Scientist: This site on the DUF6194 family protein from Skermanella mixes greasy and charged side chains across strands, loops and helices. How does a 67-residue minibinder cover the former without stranding the latter away from water?

Target: MDTCAEVRVIPRPGQDEYFYNPEDCLEQGTHMATLKRKDGKSDKGSRLDRKGLFRLDLGVPRETYVELFGRLRKIPSKGGVIAGPWDFTMIDTLMPHPSYGWDGWVSVIIPSAKTFQEECRPLIGLAHGRAVARFDERAGKNVSG

Starting binder: MTFREFFDSATPEQFAQAIAVAIEWSGNGNKYLSKRAEKYLKKLEKDFPGAEELLKAFASGEASDNQ

The two are predicted to dock like this:
């Protein structure tokens, strides 16, 4: 078996998606992060079709999300955004993901250096950890000491 | 080069490419990049000498703005 990357990128129209998928055990693995450049069919709340934008999306553990934003929000209507006080078009502002904030996803449009170093970097690590845990559960792997 | 110097000079696109490299390295122990991320890193290193070292340090949690 060839040595493979554990985190893999899947390019899609308008975005790159990052999955934890060691040894290709699952079809796509567990979605960890997205770098999104354009609005999608079901994900338009950030209005990314504006010039020169990208959004970093991270799937963080439930306890991390609750610490940041309180309770997980309800699943919105198809094509809609979660309820809450957030302006999903603001840059450099960590907030719940407009479409997937019900599943522990957070997002930031064009983070500043400070936001990236202080908030995004630790959240990338937590998103990786969540993806590993979910992958192991889906693959039926035992957690053995 | 510091993260602040990089961010002051990088376009949003260059920054997104740097983040892509950091995501892959953070999850792959600085061992692997996809062909896509390898191309990003080559471009970044041309425009920002020292970018590879900076991004490896960032991905491992050792990045510093101080020197």

Colleague: All the structures and outcomes here come from prediction, with no laboratory measurement behind them. At the start, the binder's second helix lays Phe15, Ile19 and Ile23 across the target's Tyr18, Leu35, Phe54, Leu56 and Phe116. Binder Glu13 and Arg36 form salt bridges with target Arg37 and Asp16. The starting design is the current lead until a mutant beats it.

Scientist: What does A63D do, in the binder's tail?

Colleague: The ranking hardly moves. Ala63 has no steady contact, and the aspartate only grazes target Gln117 and Arg121, forming no salt bridge.

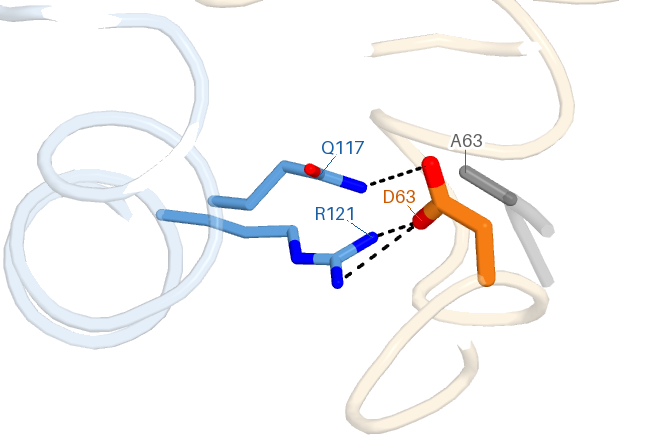
A63D near target Gln117 and Arg121, with the old side chain gray, the new one orange and target residues blue. Here and below, any dashes link polar atoms that lie close in one sampled model; the text follows the consensus of the predictions, so the two can differ.

Scientist: And E24I in the second helix, with Y32A in the following loop?

Colleague: That mutant ranks worse. Ile24 keeps the glutamate's contact with target Tyr18 and adds Val9, but Ala32 loses the tyrosine's hold on target Ala5. The extra greasy contact doesn't rescue the pair, though neither swap can be blamed alone.

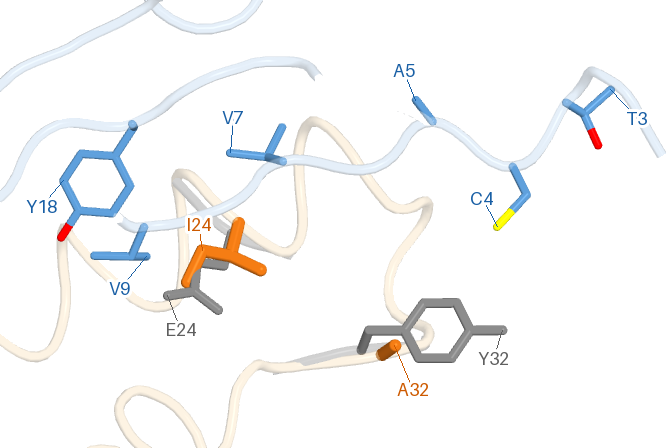
E24I and Y32A with target Ala5, Val9 and Tyr18.

Scientist: What about G61A, in the tail?

Colleague: It ranks about level with the current lead. Gly61 brushes target Arg121, while alanine has no lasting contact, so that touch seems dispensable.

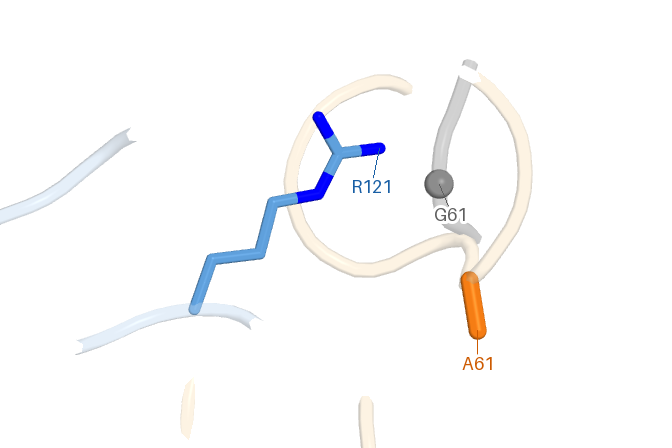
G61A beside target Arg121.

Scientist: And a ring there, G61Y?

Colleague: No real change. Tyrosine does lie against target Arg121, as aromatic rings often do with arginine, but it earns nothing.

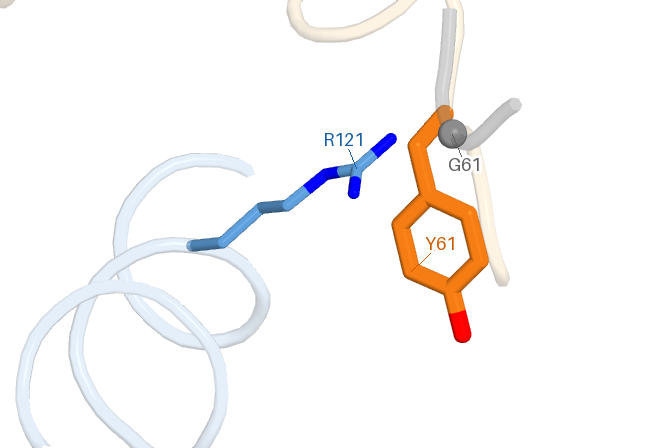
G61Y beside target Arg121.

Scientist: How does I23K fare, in the second helix?

Colleague: It ranks far worse. Ile23 rests against target Tyr18, and with lysine the binder can't be placed reliably. Presumably the charge would be buried among greasy side chains, at a high cost in lost hydration.

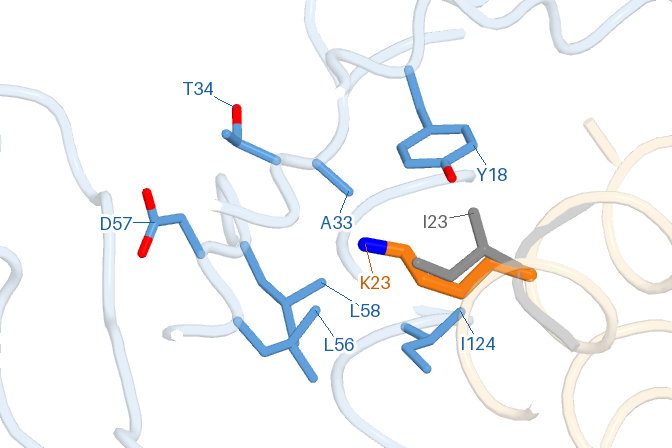
I23K laid onto the earlier design's pose, with target Tyr18, Leu56 and Ile124.

Scientist: Take I19M, in the same helix, with Y32W.

Colleague: Far worse, again with no trustworthy placement. Ile19 normally nestles among target Leu35, Phe54, Leu56 and Phe116. Flexible methionine may fill that hollow poorly, or tryptophan may be too bulky by target Ala5. The mutant doesn't separate the two.

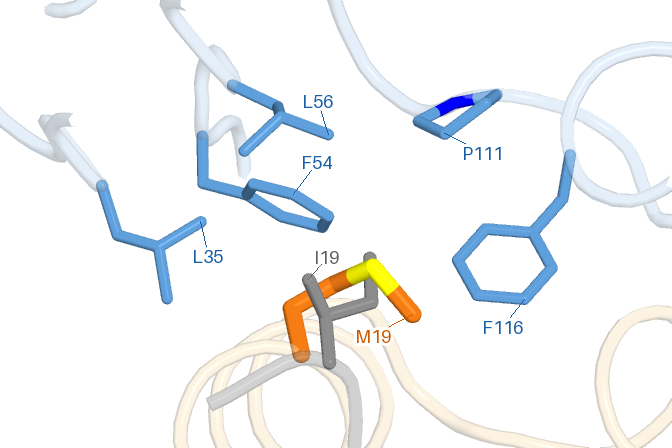
I19M with target Leu35, Phe54, Leu56 and Phe116.

Scientist: What comes of F3H, in the first helix?

Colleague: The ranking holds steady. Phenylalanine leans on target Gln117, and histidine hydrogen-bonds to it instead, apparently an even trade.

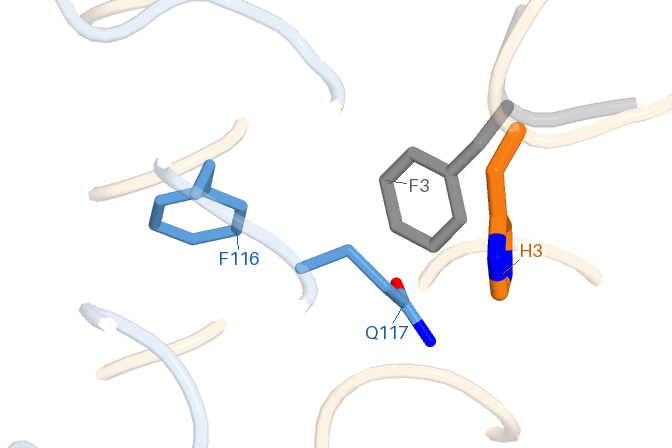
F3H with target Phe116 and Gln117.

Scientist: And A20M, in the second helix?

Colleague: This one ranks worse. Ala20 just skims target Tyr18 and Leu35. Methionine presses against Leu35 and Asp16, while binder Arg36 loses its packing against that aspartate. I infer crowding, with a greasy group pushed against a charge.

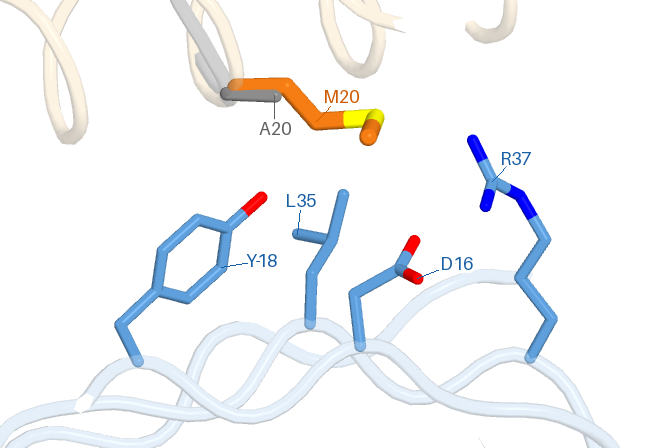
A20M with target Asp16, Tyr18 and Leu35.

Scientist: How about Y32T with R36A, which lies in the third helix?

Colleague: Together they rank far worse. Thr32 scarcely reaches target Ala5, and Ala36 meets target Pro11 but gives up the salt bridge to Asp16. Binder Ile19 also loses target Leu56 as new contacts appear along its helix, which suggests a shifted fit.

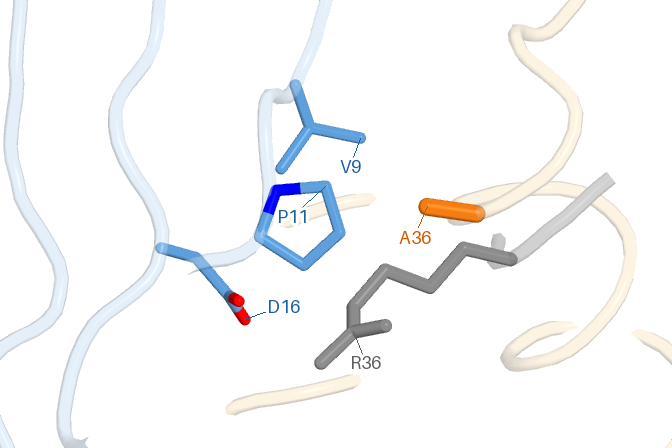
R36A with target Val9, Pro11 and Asp16.

Scientist: What does G61W give?

Colleague: Much the same ranking. Tryptophan reaches target Ile124 and Gly125, while binder Phe7 trades target Phe116 for Ser112. Even a large ring in this tail brings no net benefit.

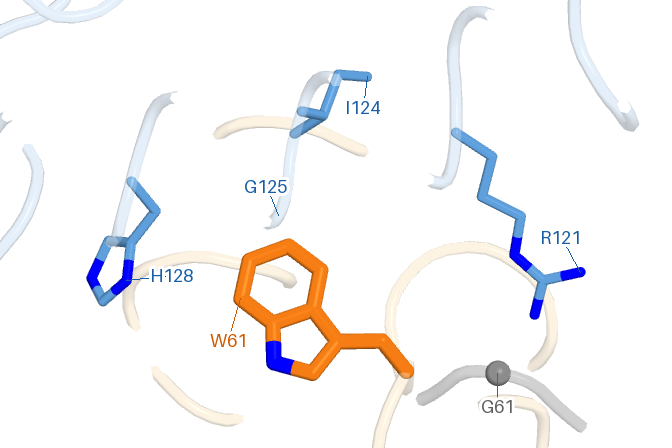
G61W with target Arg121, Ile124 and Gly125.

Scientist: And E13S with A20I, both in the second helix?

Colleague: The mutant ranks far worse, and its position on the target is uncertain. Serine can't keep Glu13's salt bridge to target Arg37, and branched isoleucine may crowd target Tyr18 and Leu35. Either could be responsible.

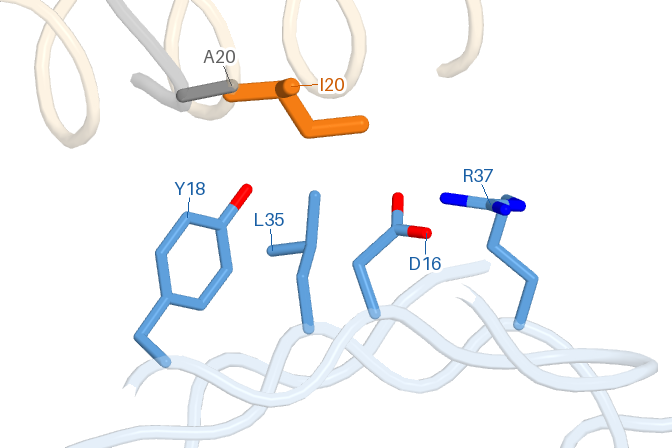
A20I with target Asp16, Tyr18, Leu35 and Arg37.

Scientist: What happens with R36S alone?

Colleague: It ranks about even. Serine drops the salt bridge to target Asp16 and only grazes Val9, while binder Gly61 gains a backbone hydrogen bond to target Arg121. So the bridge looks dispensable, and its loss alone doesn't explain the Y32T and R36A result.

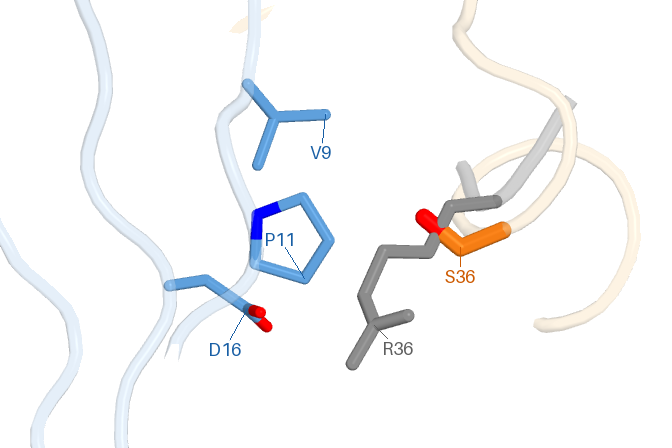
R36S with target Val9, Pro11 and Asp16.

Scientist: And F58D, in the fourth helix?

Colleague: The ranking is essentially unchanged. Phe58 covers target Phe116, Gln117 and Arg121, and aspartate keeps none of that. Binder Phe3 picks up target Phe116 and binder Ile23 reaches target Ile124, perhaps compensating, but the contacts don't fully explain this tolerance.

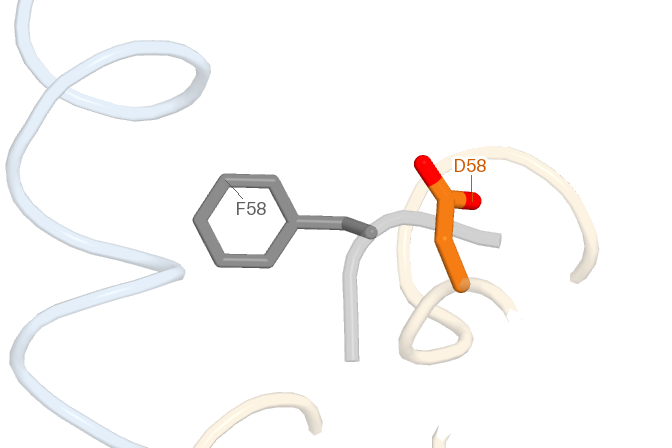
F58D, with the old binder laid onto the new pose and no target residue close enough to draw.

Scientist: What about Y32K with G61N?

Colleague: Neither better nor worse. Lys32 lets go of target Ala5, and Asn61 brushes target Arg121 just as glycine does. The tyrosine's contact seems optional, which casts some suspicion on E24I in the earlier pair.

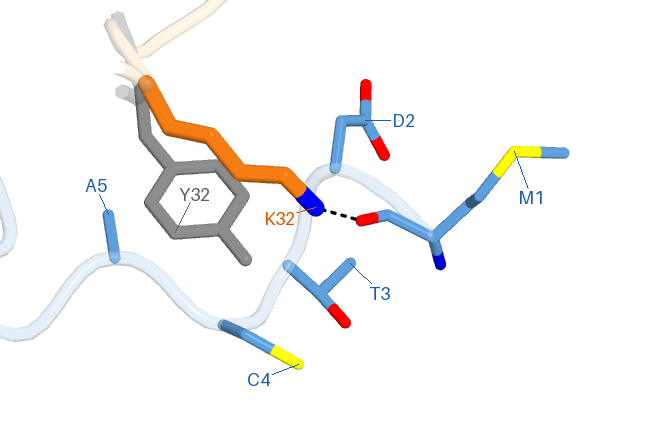
Y32K with target Thr3, Cys4 and Ala5.

Scientist: And G61E?

Colleague: It ties with the current lead, which is still the starting design. Glutamate only skims target Arg121. An opposite charge on a presumably mobile tail doesn't guarantee a salt bridge.

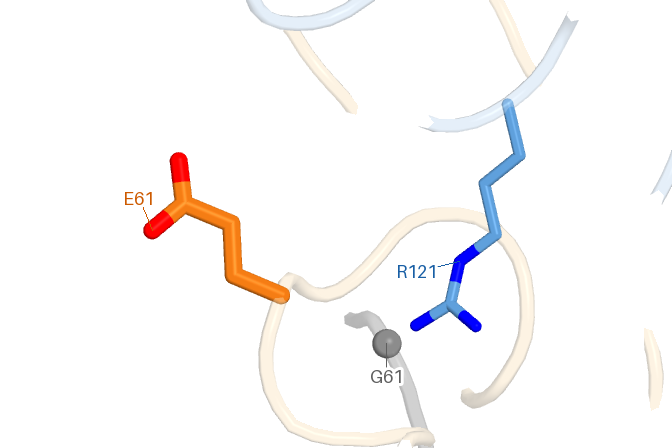
G61E beside target Arg121.

Scientist: How does S26M do, in the second helix?

Colleague: It ranks better and becomes the current lead. Serine hardly reaches target Ile124, whereas methionine settles against both Ile124 and Arg121. A long nonpolar side chain, held by a helix, probably covers greasy surface that serine leaves open.

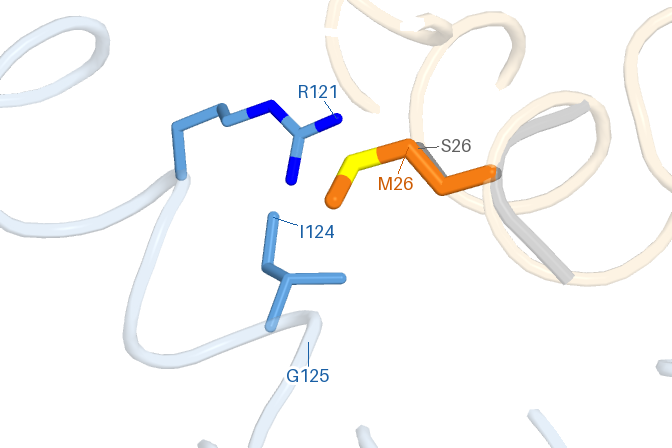
S26M with target Arg121, Ile124 and Gly125.

Scientist: On top of that, F3M with A16E, in the first and second helices?

Colleague: The pair ranks better, so both swaps join the current lead. Met3 keeps target Gln117 but loses Phe116 in this model. Ala16 touches only target Phe54, while Glu16 adds Leu35 and a salt bridge to Arg37. Glutamate suits that spot, with a nonpolar stem and a charged tip, but the credit can't be divided.

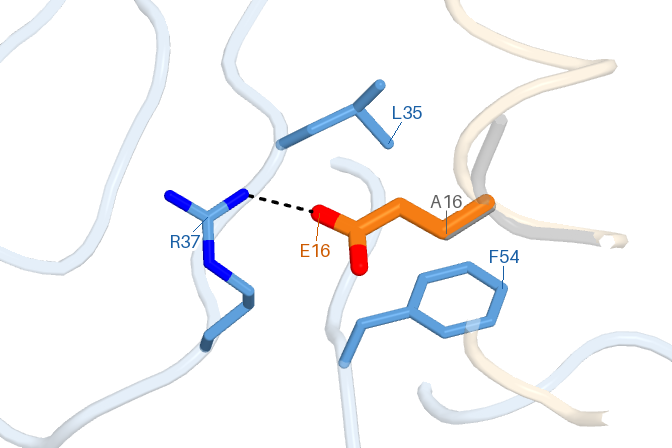
A16E with target Leu35, Arg37 and Phe54.

Scientist: Then E16R with A20K?

Colleague: That ranks worse, so Glu16 and Ala20 stay. Arg16 still touches target Phe54, but replaces the salt bridge with a like charge beside target Arg37. Lys20 gains a bridge to target Asp16 and leans on Leu35. Repulsion, crowding or both may outweigh that gain.

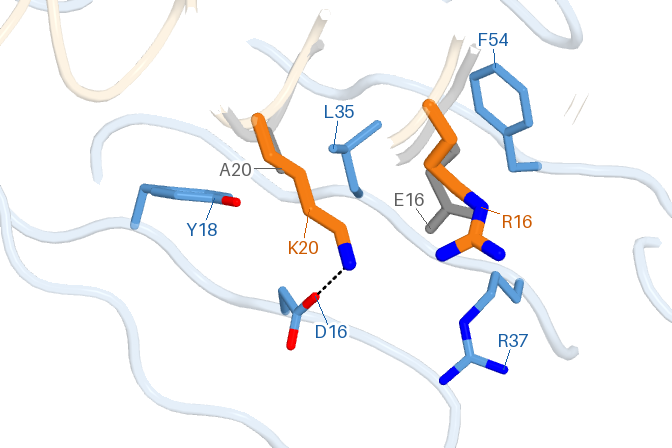
E16R and A20K with target Asp16, Leu35, Arg37 and Phe54.

Scientist: And F15R, in the second helix?

Colleague: It ranks better and is carried forward. Phenylalanine contacts target Phe54, Pro111 and Phe116. Arginine keeps Phe54, adds Ile110 and hydrogen-bonds to the backbone of Pro111, while binder Ile19 gains contact with that proline. Its stem probably does a greasy residue's job while its tip satisfies a backbone carbonyl.

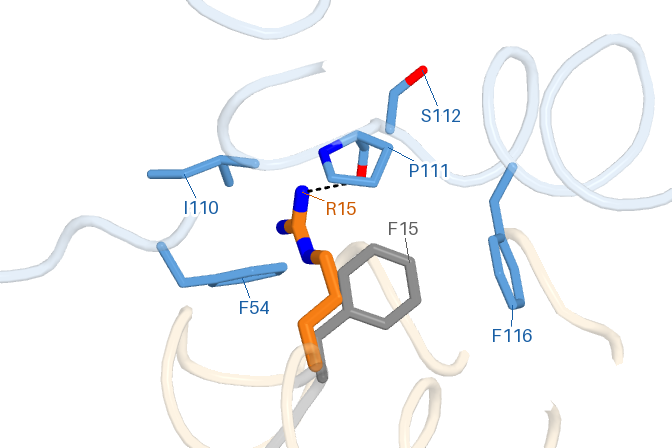
F15R with target Phe54, Ile110, Pro111 and Phe116.

Scientist: Where does that leave the binder?

Colleague: The best design carries F3M, F15R, A16E and S26M. It ranks far better than the start and its interface is confidently predicted, though real binding is unknown.

Final binder: MTMREFFDSATPEQREQAIAVAIEWMGNGNKYLSKRAEKYLKKLEKDFPGAEELLKAFASGEASDNQ

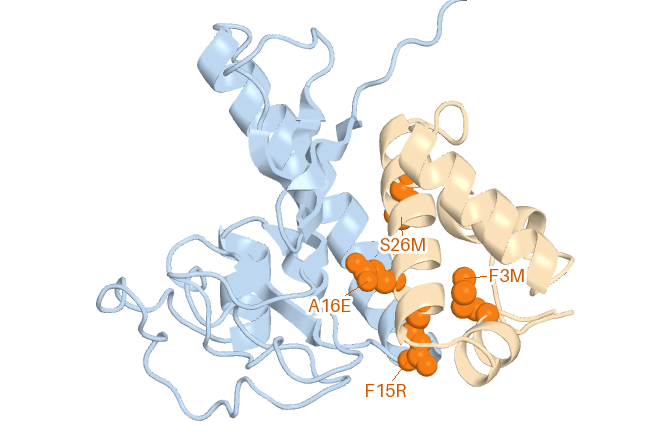
The final complex, with the target pale blue, the binder pale orange and side chains that differ from the start as orange spheres.

Scientist: So what does this target want?

Colleague: The predictions favor a second helix with a greasy center and long polar side chains at its edge. On the binder, keep Ile19 in the hollow around target Leu35 and Phe116, and Ile23 against target Tyr18. Give position 26 a long nonpolar side chain for target Ile124, and position 15 an arginine to reach the target's Pro111 backbone. Acids at 13 and 16 suit target Arg37, though the evidence comes from paired swaps.

Avoid lysine at 23 and, more tentatively, a positive charge at 16. Keep position 20 small, since every mutant enlarging it ranks worse. Positions 32 and 36 each tolerate some swaps, but changing both is risky. Position 58 accepts losing its ring, and extra contacts from the tail bring no predicted gain in binding.